# Substitutions in a minibinder against ribosome-binding factor A

The target was ribosome-binding factor A from an unclassified member of Candidatus Omnitrophota.

Target sequence: MSRLERVAQQLKREISKILLSEVQDPRIGFLTVTNVKVSPDLRVAKVYYTILGDEKLRESTQEGLESATRYIRRLVAHRMKIKFIPEIRFYFDSELTRRLKVDKILDELRDETMEFDKEEDSSEQ

Starting binder sequence: HPPPTVEEFMYLVRKRIKRTERELEETEDEEEIEDDEAKLDLYNNWLEMASGPQPKVLEKVLRAHQ

Predicted structure:
Amino acid sequence: MSRLERVAQQLKREISKILLSEVQDPRIGFLTVTNVKVSPDLRVAKVYYTILGDEKLRESTQEGLESATRYIRRLVAHRMKIKFIPEIRFYFDSELTRRLKVDKILDELRDETMEFDKEEDSSEQ
Amino acid sequence: HPPPTVEEFMYLVRKRIKRTERELEETEDEEEIEDDEAKLDLYNNWLEMASGPQPKVLEKVLRAHQ
């Protein structure tokens, strides 16, 4: 694995942890980092993500991420021991979202919940 | 109909994990393997986030999805 790939994988891990426990912006939805790509000169890291929710939540999540970028970069610098921390840019991962049907998951889970409720509870109505 | 609770969400996601793991044992197709592995990463991340100290982000998402 190249140095570039190692840095990208370490960034993915650290940024995921930071977003999980260190960022409290209410605009940021329930998100998963799907990939990180680092430029060959190590100046830029493109962070790809998906979310649970609709397009409105996607837009607010992007705004929250952009607002928190400087804070996230500072935490990454503290946690990683590399000489230069790349500039961090967030992008919605539309291809993975579509391929894994992430945008349909909430509908599917709701249908499964409704079926369970009908079997146990208020199917009498 | 009310949206799923965080506990119901986690239960249903665990079922998807087991189903995906079973599929992964049976498939030899590289693209299906990559997709199933990505699903497992995603689902496990969801469980970690939902069981973490701040499940309120998930509660908000589930409630808004009506």

All structures and effects on binding described here were computed rather than measured, and they may be mistaken.

## Design 1: P3S/A38L/E48Q

The calculation rated P3S/A38L/E48Q about level with the starting design, which remained the running best. In binder helix 2, L38 rested against target L100, which alanine had only grazed, while Q48 loosened the contact that glutamate had made with target L20. Near the binder's N terminus, S3 brushed target R110, and elsewhere binder E34 gained a salt bridge to target R99. Small gains and losses may have canceled.

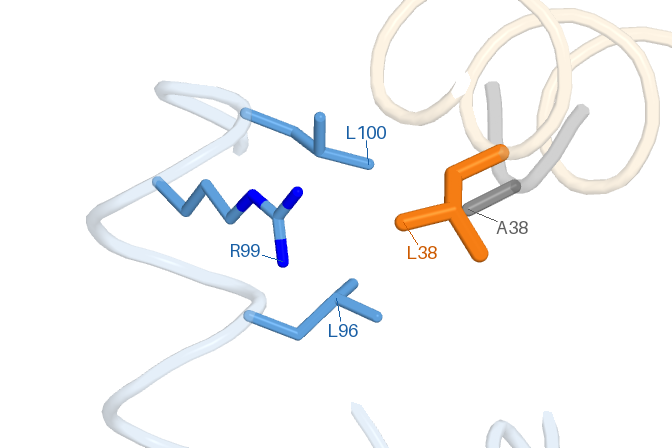
The A38L substitution beside target L96, R99 and L100, with the old side chain gray, the new one orange and target residues blue. Only one of the repeated predictions is pictured each time, with dashes for its possible hydrogen bonds; the text goes by what most predictions agree on, which may be fewer bonds.

## Design 2: W46Q

W46Q was neither favored nor disfavored, and it was not kept. The tryptophan in helix 2 had lain against target F30, L52 and I105 and hydrogen-bonded to T32, whereas glutamine retained only the F30 contact. Binder F9 picked up contacts with target F30 and I105, which may have compensated for the missing ring.

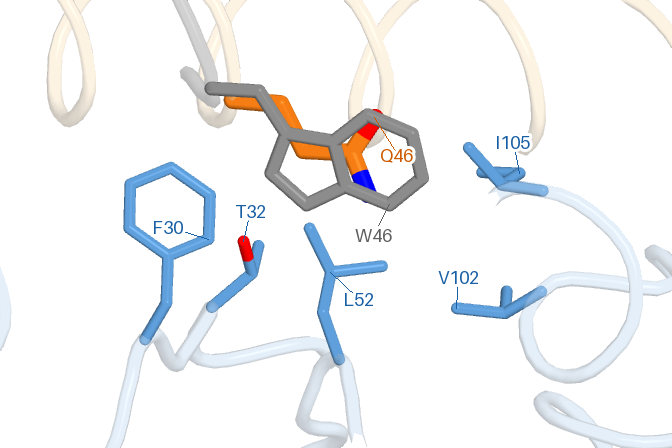
W46Q among target F30, T32, L52, V102 and I105.

## Design 3: M49Q

The calculation favored M49Q, making it the new running best. Methionine, in helix 2, had sat against target L20, F30 and L31. Glutamine preserved the packing with L20 and F30 and formed a hydrogen bond to the backbone of L31. The gain probably arose because a side chain of similar length could cover the nonpolar surface while also satisfying a polar backbone group.

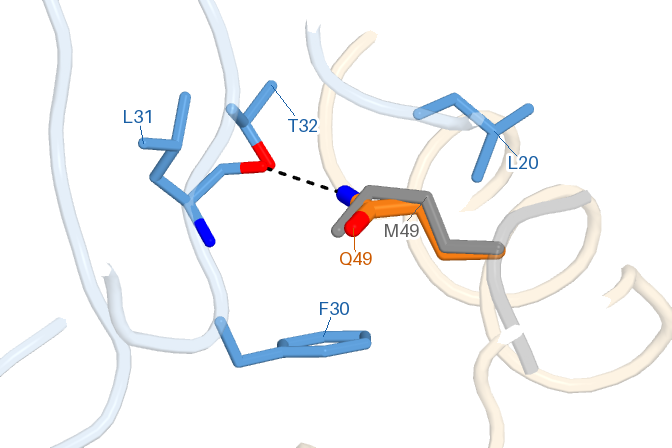
M49Q with target L20, F30, L31 and T32.

## Design 4: P2I/F9Q/N45L

P2I/F9Q/N45L was strongly disfavored and was discarded. No reliable binding arrangement emerged, so only the old contacts could be examined. Binder F9, in helix 1, had nestled against target L52 and L109, and N45, in helix 2, had hydrogen-bonded to target T32; P2 had no lasting partner. Making a hydrophobic contact polar and a polar contact hydrophobic could each have done harm, but the effects could not be separated.

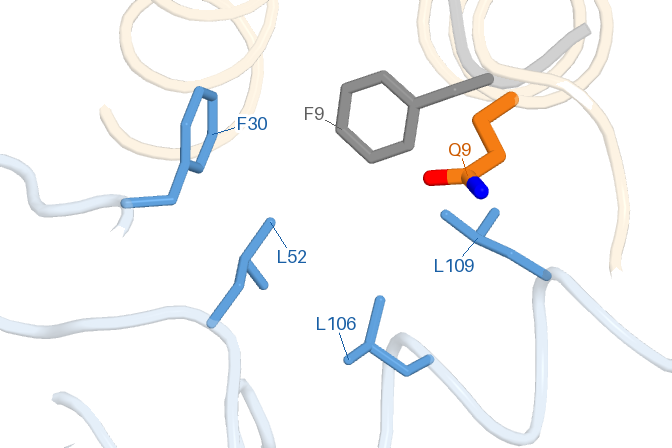
F9Q, with the variant overlaid on the earlier design's pose, near target F30, L52, L106 and L109.

## Design 5: L47V

With L47V, the calculation found little difference, and the running best stood. Neither leucine nor valine at this helix 2 position made steady contact with the target, consistent with the neutral result. The neighboring binder residue W46 gained a contact with target V102, without evident benefit.

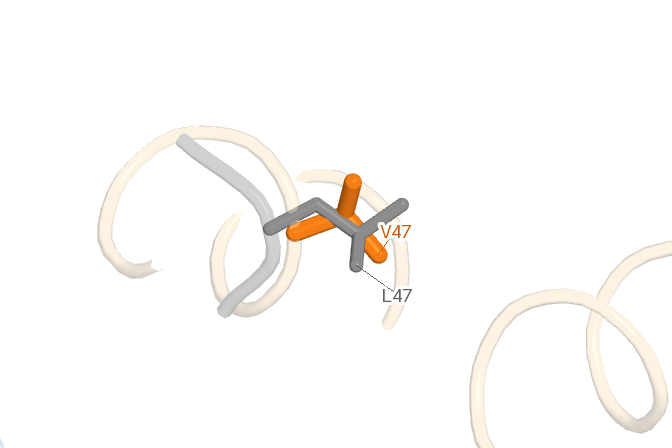
L47V, with no target residue near enough to be shown.

## Design 6: R16F

R16F was disfavored by the calculation and was not carried forward. Arginine, in helix 1, had formed salt bridges with target E108 and E112 and leaned on L109. Phenylalanine gave these up and lay against target I105 instead. An uncharged ring beside acidic residues may have been a poor match, although this comparison alone did not show that a positive charge was required.

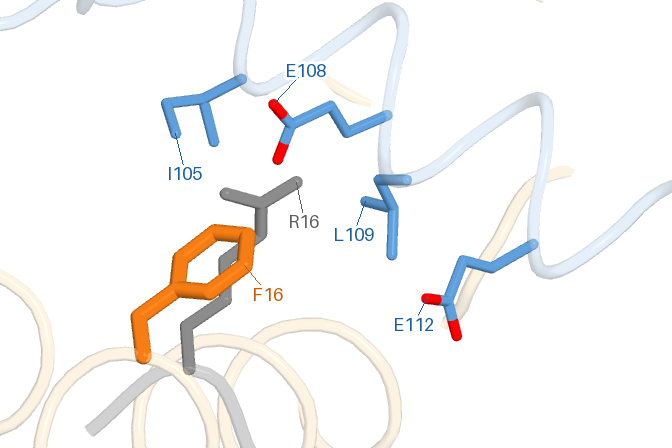
R16F beside target I105, E108, L109 and E112.

## Design 7: P4S/K39L/L42F

The calculation strongly disfavored P4S/K39L/L42F, leaving the running best unchanged. S4 lost proline's glancing contact with target T113, while L39, like lysine, touched target L100. In helix 2, L42 had rested on target T32, and the larger F42 reached T34, L96, L100 and V102 as well. However, the binder shifted, and its terminal residues H1 and H65 lost their hold on the target. The ring may have wedged the partners out of register, though its role was not isolated.

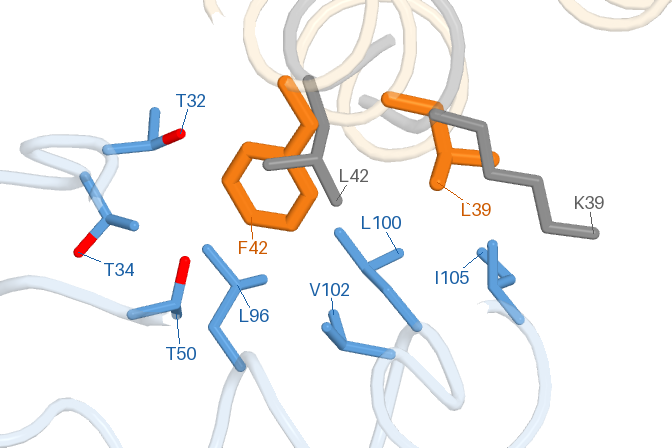
L42F and K39L with target T32, T34, T50, L96, L100, V102 and I105.

## Design 8: L42K

L42K was also strongly disfavored and was dropped. Where leucine had fitted against target T32, lysine left the model unable to place the binder with confidence. Target L100 and V102 lay nearby, so a plausible cause was the cost of burying a charge in largely nonpolar surroundings.

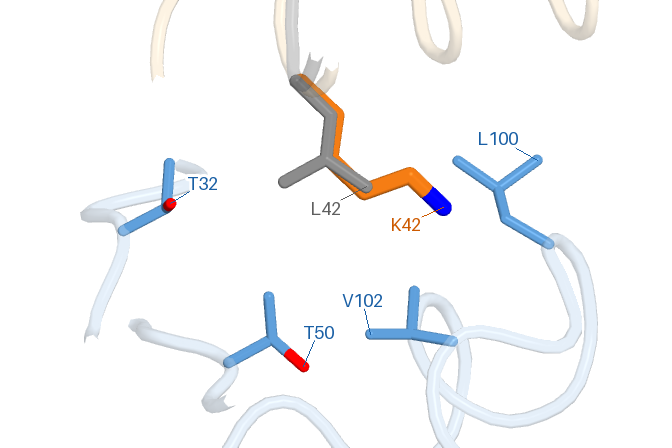
L42K, with the variant superimposed on the earlier design's pose, near target T32, T50, L100 and V102.

## Design 9: F9Y

The calculation came down heavily against F9Y, and phenylalanine was retained. F9 had bridged target L52 and L109, whereas tyrosine touched L109 and R110 and left L52. The binder also lost the hydrogen bond from W46 to target T32, along with contacts from H1 to target M114 and from Y11 to target F116. The added hydroxyl apparently did not fit this hydrophobic site and displaced the ring.

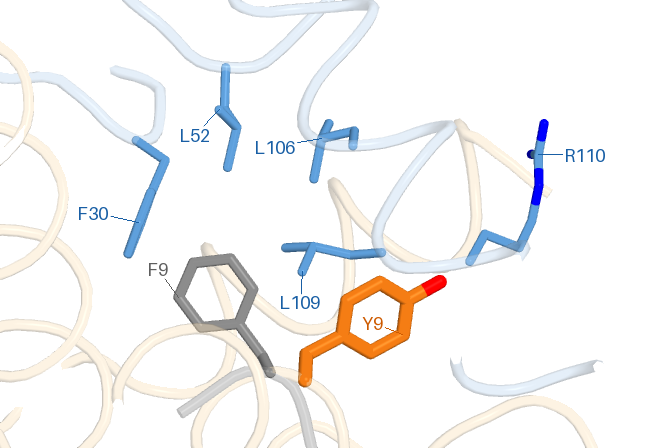
F9Y among target F30, L52, L106, L109 and R110.

## Design 10: Y11F/Q49M/Q54G

Y11F/Q49M/Q54G was disfavored and was set aside. In helix 1, F11 lacked the contact that tyrosine had made with target F116. M49 gave up the hydrogen bond to the backbone of target L31. In the loop after helix 2, G54 lost glutamine's hydrogen bond to the backbone of target L20 and only skimmed F30. Design 3 suggested that the return to methionine contributed, but the shares of the other substitutions were unknown.

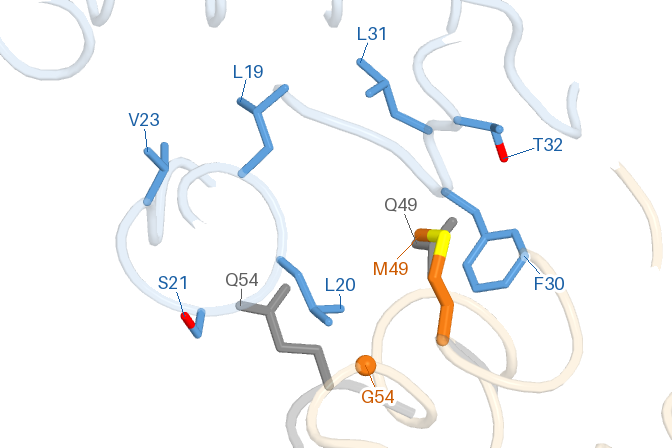
Q49M and Q54G with target L19, L20, S21, V23, F30, L31 and T32.

## Design 11: R16Y

R16Y came out roughly even with the running best and did not replace it. Tyrosine lost arginine's salt bridges, but it lay against target I105 and E108 and hydrogen-bonded to E108. The hydroxyl may have made the ring more acceptable here than phenylalanine had been. The salt bridges themselves appeared to be replaceable.

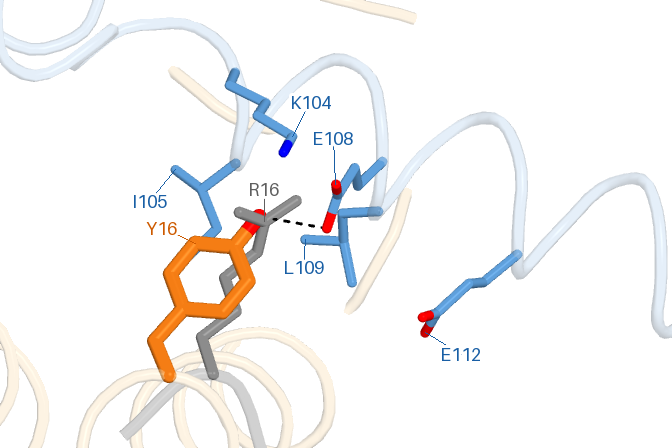
R16Y near target K104, I105, E108, L109 and E112.

## Design 12: Q49L

The calculation disfavored Q49L, so glutamine stayed. Leucine still met target L20 and F30, but its side chain could not hydrogen-bond to the backbone of L31. Since methionine had also fared worse than glutamine, the amide's hydrogen bond was the likeliest source of the advantage.

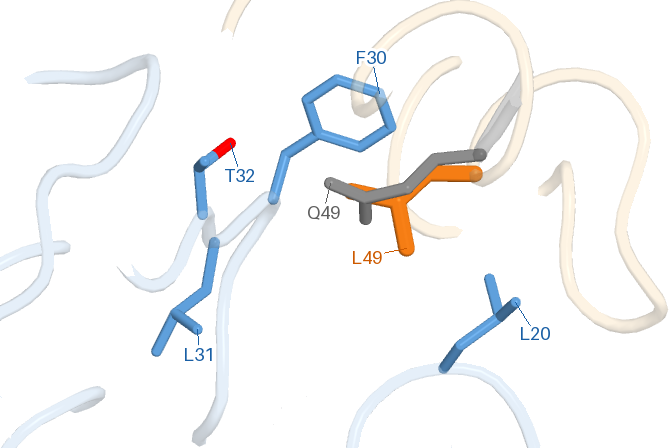
Q49L with target L20, F30, L31 and T32.

## Design 13: L58A

L58A was strongly disfavored by the calculation and was not adopted. Both leucine and alanine at this helix 3 position touched target F30, so that contact alone did not explain the large effect. Farther away, binder Y11 left target F116, and binder W46 and H65 lost their hydrogen bonds to target T32 and D107. Leucine's bulk may have been needed both to cover F30 and to brace the binder's helices.

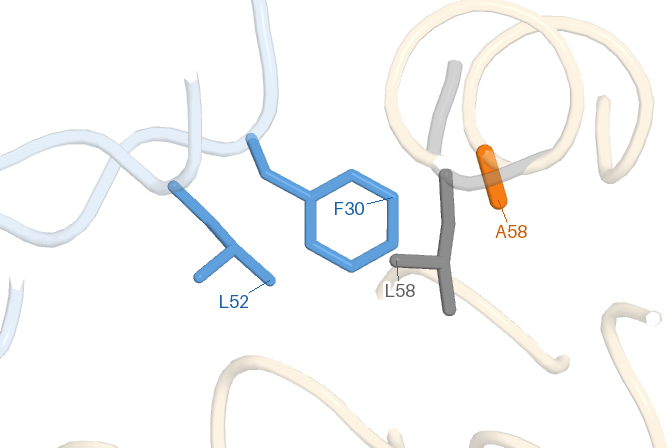
L58A beside target F30 and L52.

## Design 14: L12Q/L58F/V61T

The calculation weighed strongly against L12Q/L58F/V61T, and the running best held. In helix 1, Q12 kept leucine's contact with target E112 but lost L109. In helix 3, F58 remained on target F30, while T61 kept valine's contact with L52, added F30 and formed a backbone hydrogen bond to R110. The binder moved, losing contacts with target L106, M114 and F116. Greater polarity or the larger ring could have disturbed the fit; no single cause could be assigned.

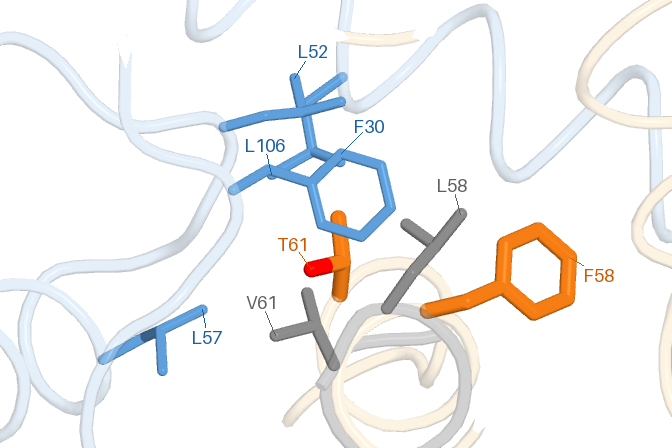
V61T and L58F with target F30, L52, L57 and L106.

## Design 15: R16F/Q49A/L58D

R16F/Q49A/L58D was heavily disfavored and was not retained. F16 lay along target I105, E108 and L109 without salt bridges, A49 touched only F30, and D58 lost F30 altogether. The binder shifted, and new salt bridges from its K15, R19 and D41 to target E112, E108 and K12, respectively, did not rescue it. Each position had already proved sensitive, so all of the substitutions may have contributed.

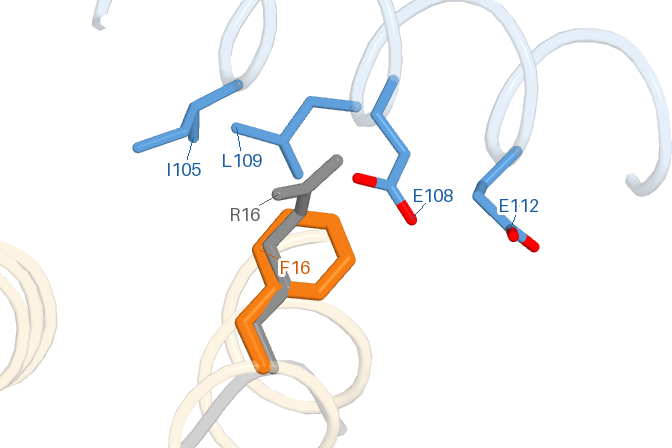
R16F in this combination, beside target I105, E108, L109 and E112.

## Design 16: R16L

For R16L, the calculation showed no clear preference, and arginine was kept. Leucine made no salt bridges and only grazed target I105, but binder K15 paired with target E112, perhaps standing in for arginine. Because both leucine and tyrosine were tolerated, lost charge alone could not account for the result with R16F, which the contacts left partly unexplained.

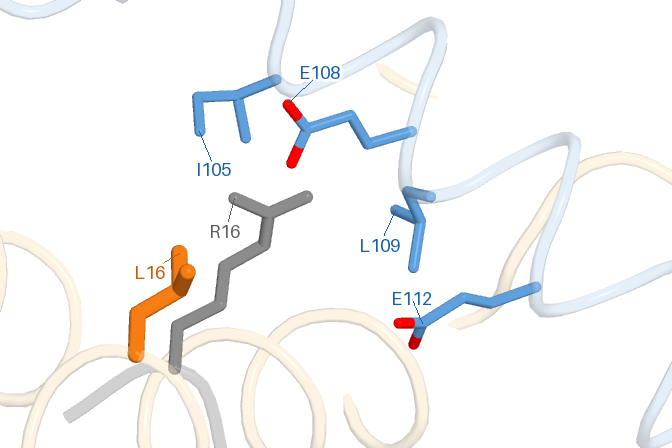
R16L near target I105, E108, L109 and E112.

## Design 17: P4L/D41E/Q54K

P4L/D41E/Q54K was favored by the calculation and became the running best. Near the N terminus, L4 settled against target L109 and T113, where proline had merely brushed T113. In helix 2, the longer E41 reached a salt bridge with target K12, whereas aspartate had no steady partner. K54 lay across target L20 and F30 and hydrogen-bonded to the backbone of V23, replacing glutamine's bond to L20. Binder F9 also gained target L106. Each substitution plausibly helped, but none was tested alone.

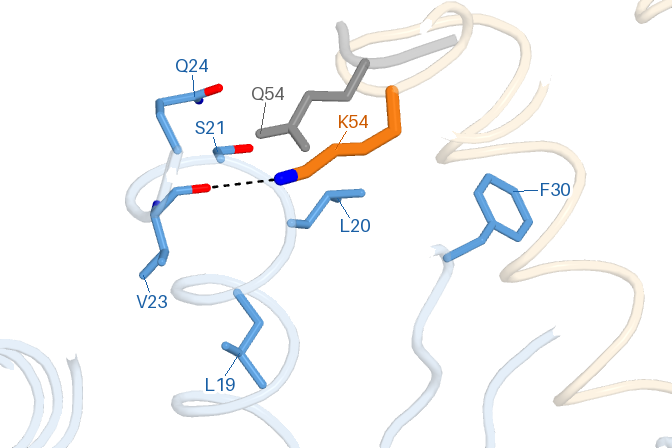
Q54K with target L19, L20, S21, V23, Q24 and F30.

## What the predictions favor at this target

The best design overall was design 17, which carried P4L/D41E/M49Q/Q54K. The calculation favored it strongly over the starting design and modeled its interface with confidence.

Final binder sequence: HPPLTVEEFMYLVRKRIKRTERELEETEDEEEIEDDEAKLELYNNWLEQASGPKPKVLEKVLRAHQ

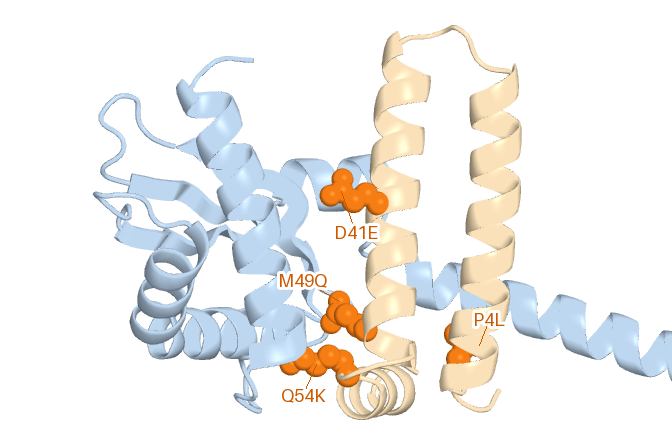
The final complex, with the target pale blue, the binder pale orange and side chains that differ from the start as orange spheres.

The predictions favor well-fitted hydrophobic side chains at the center of the interface: phenylalanine at binder position 9 against target L52, L106 and L109, leucine at 42 against T32, and leucine at 58 against F30. At 49 they favor glutamine, which combines nonpolar packing with a hydrogen bond to the target's L31 backbone. Leucine at 4, glutamate at 41 and lysine at 54 are supported as a group. Binder L12, N45 and V61 also meet the target, but they were changed only in combinations, so their individual requirements remain uncertain.

Position 16 appears to accept arginine, tyrosine or leucine, and the substitutions tried at 46 and 47 made little predicted difference. The predictions argue against a hydroxyl on the ring at 9, phenylalanine at 16, lysine at 42, methionine or leucine at 49, and alanine at 58. They also counsel caution with new contacts that come at the price of shifting the whole binder.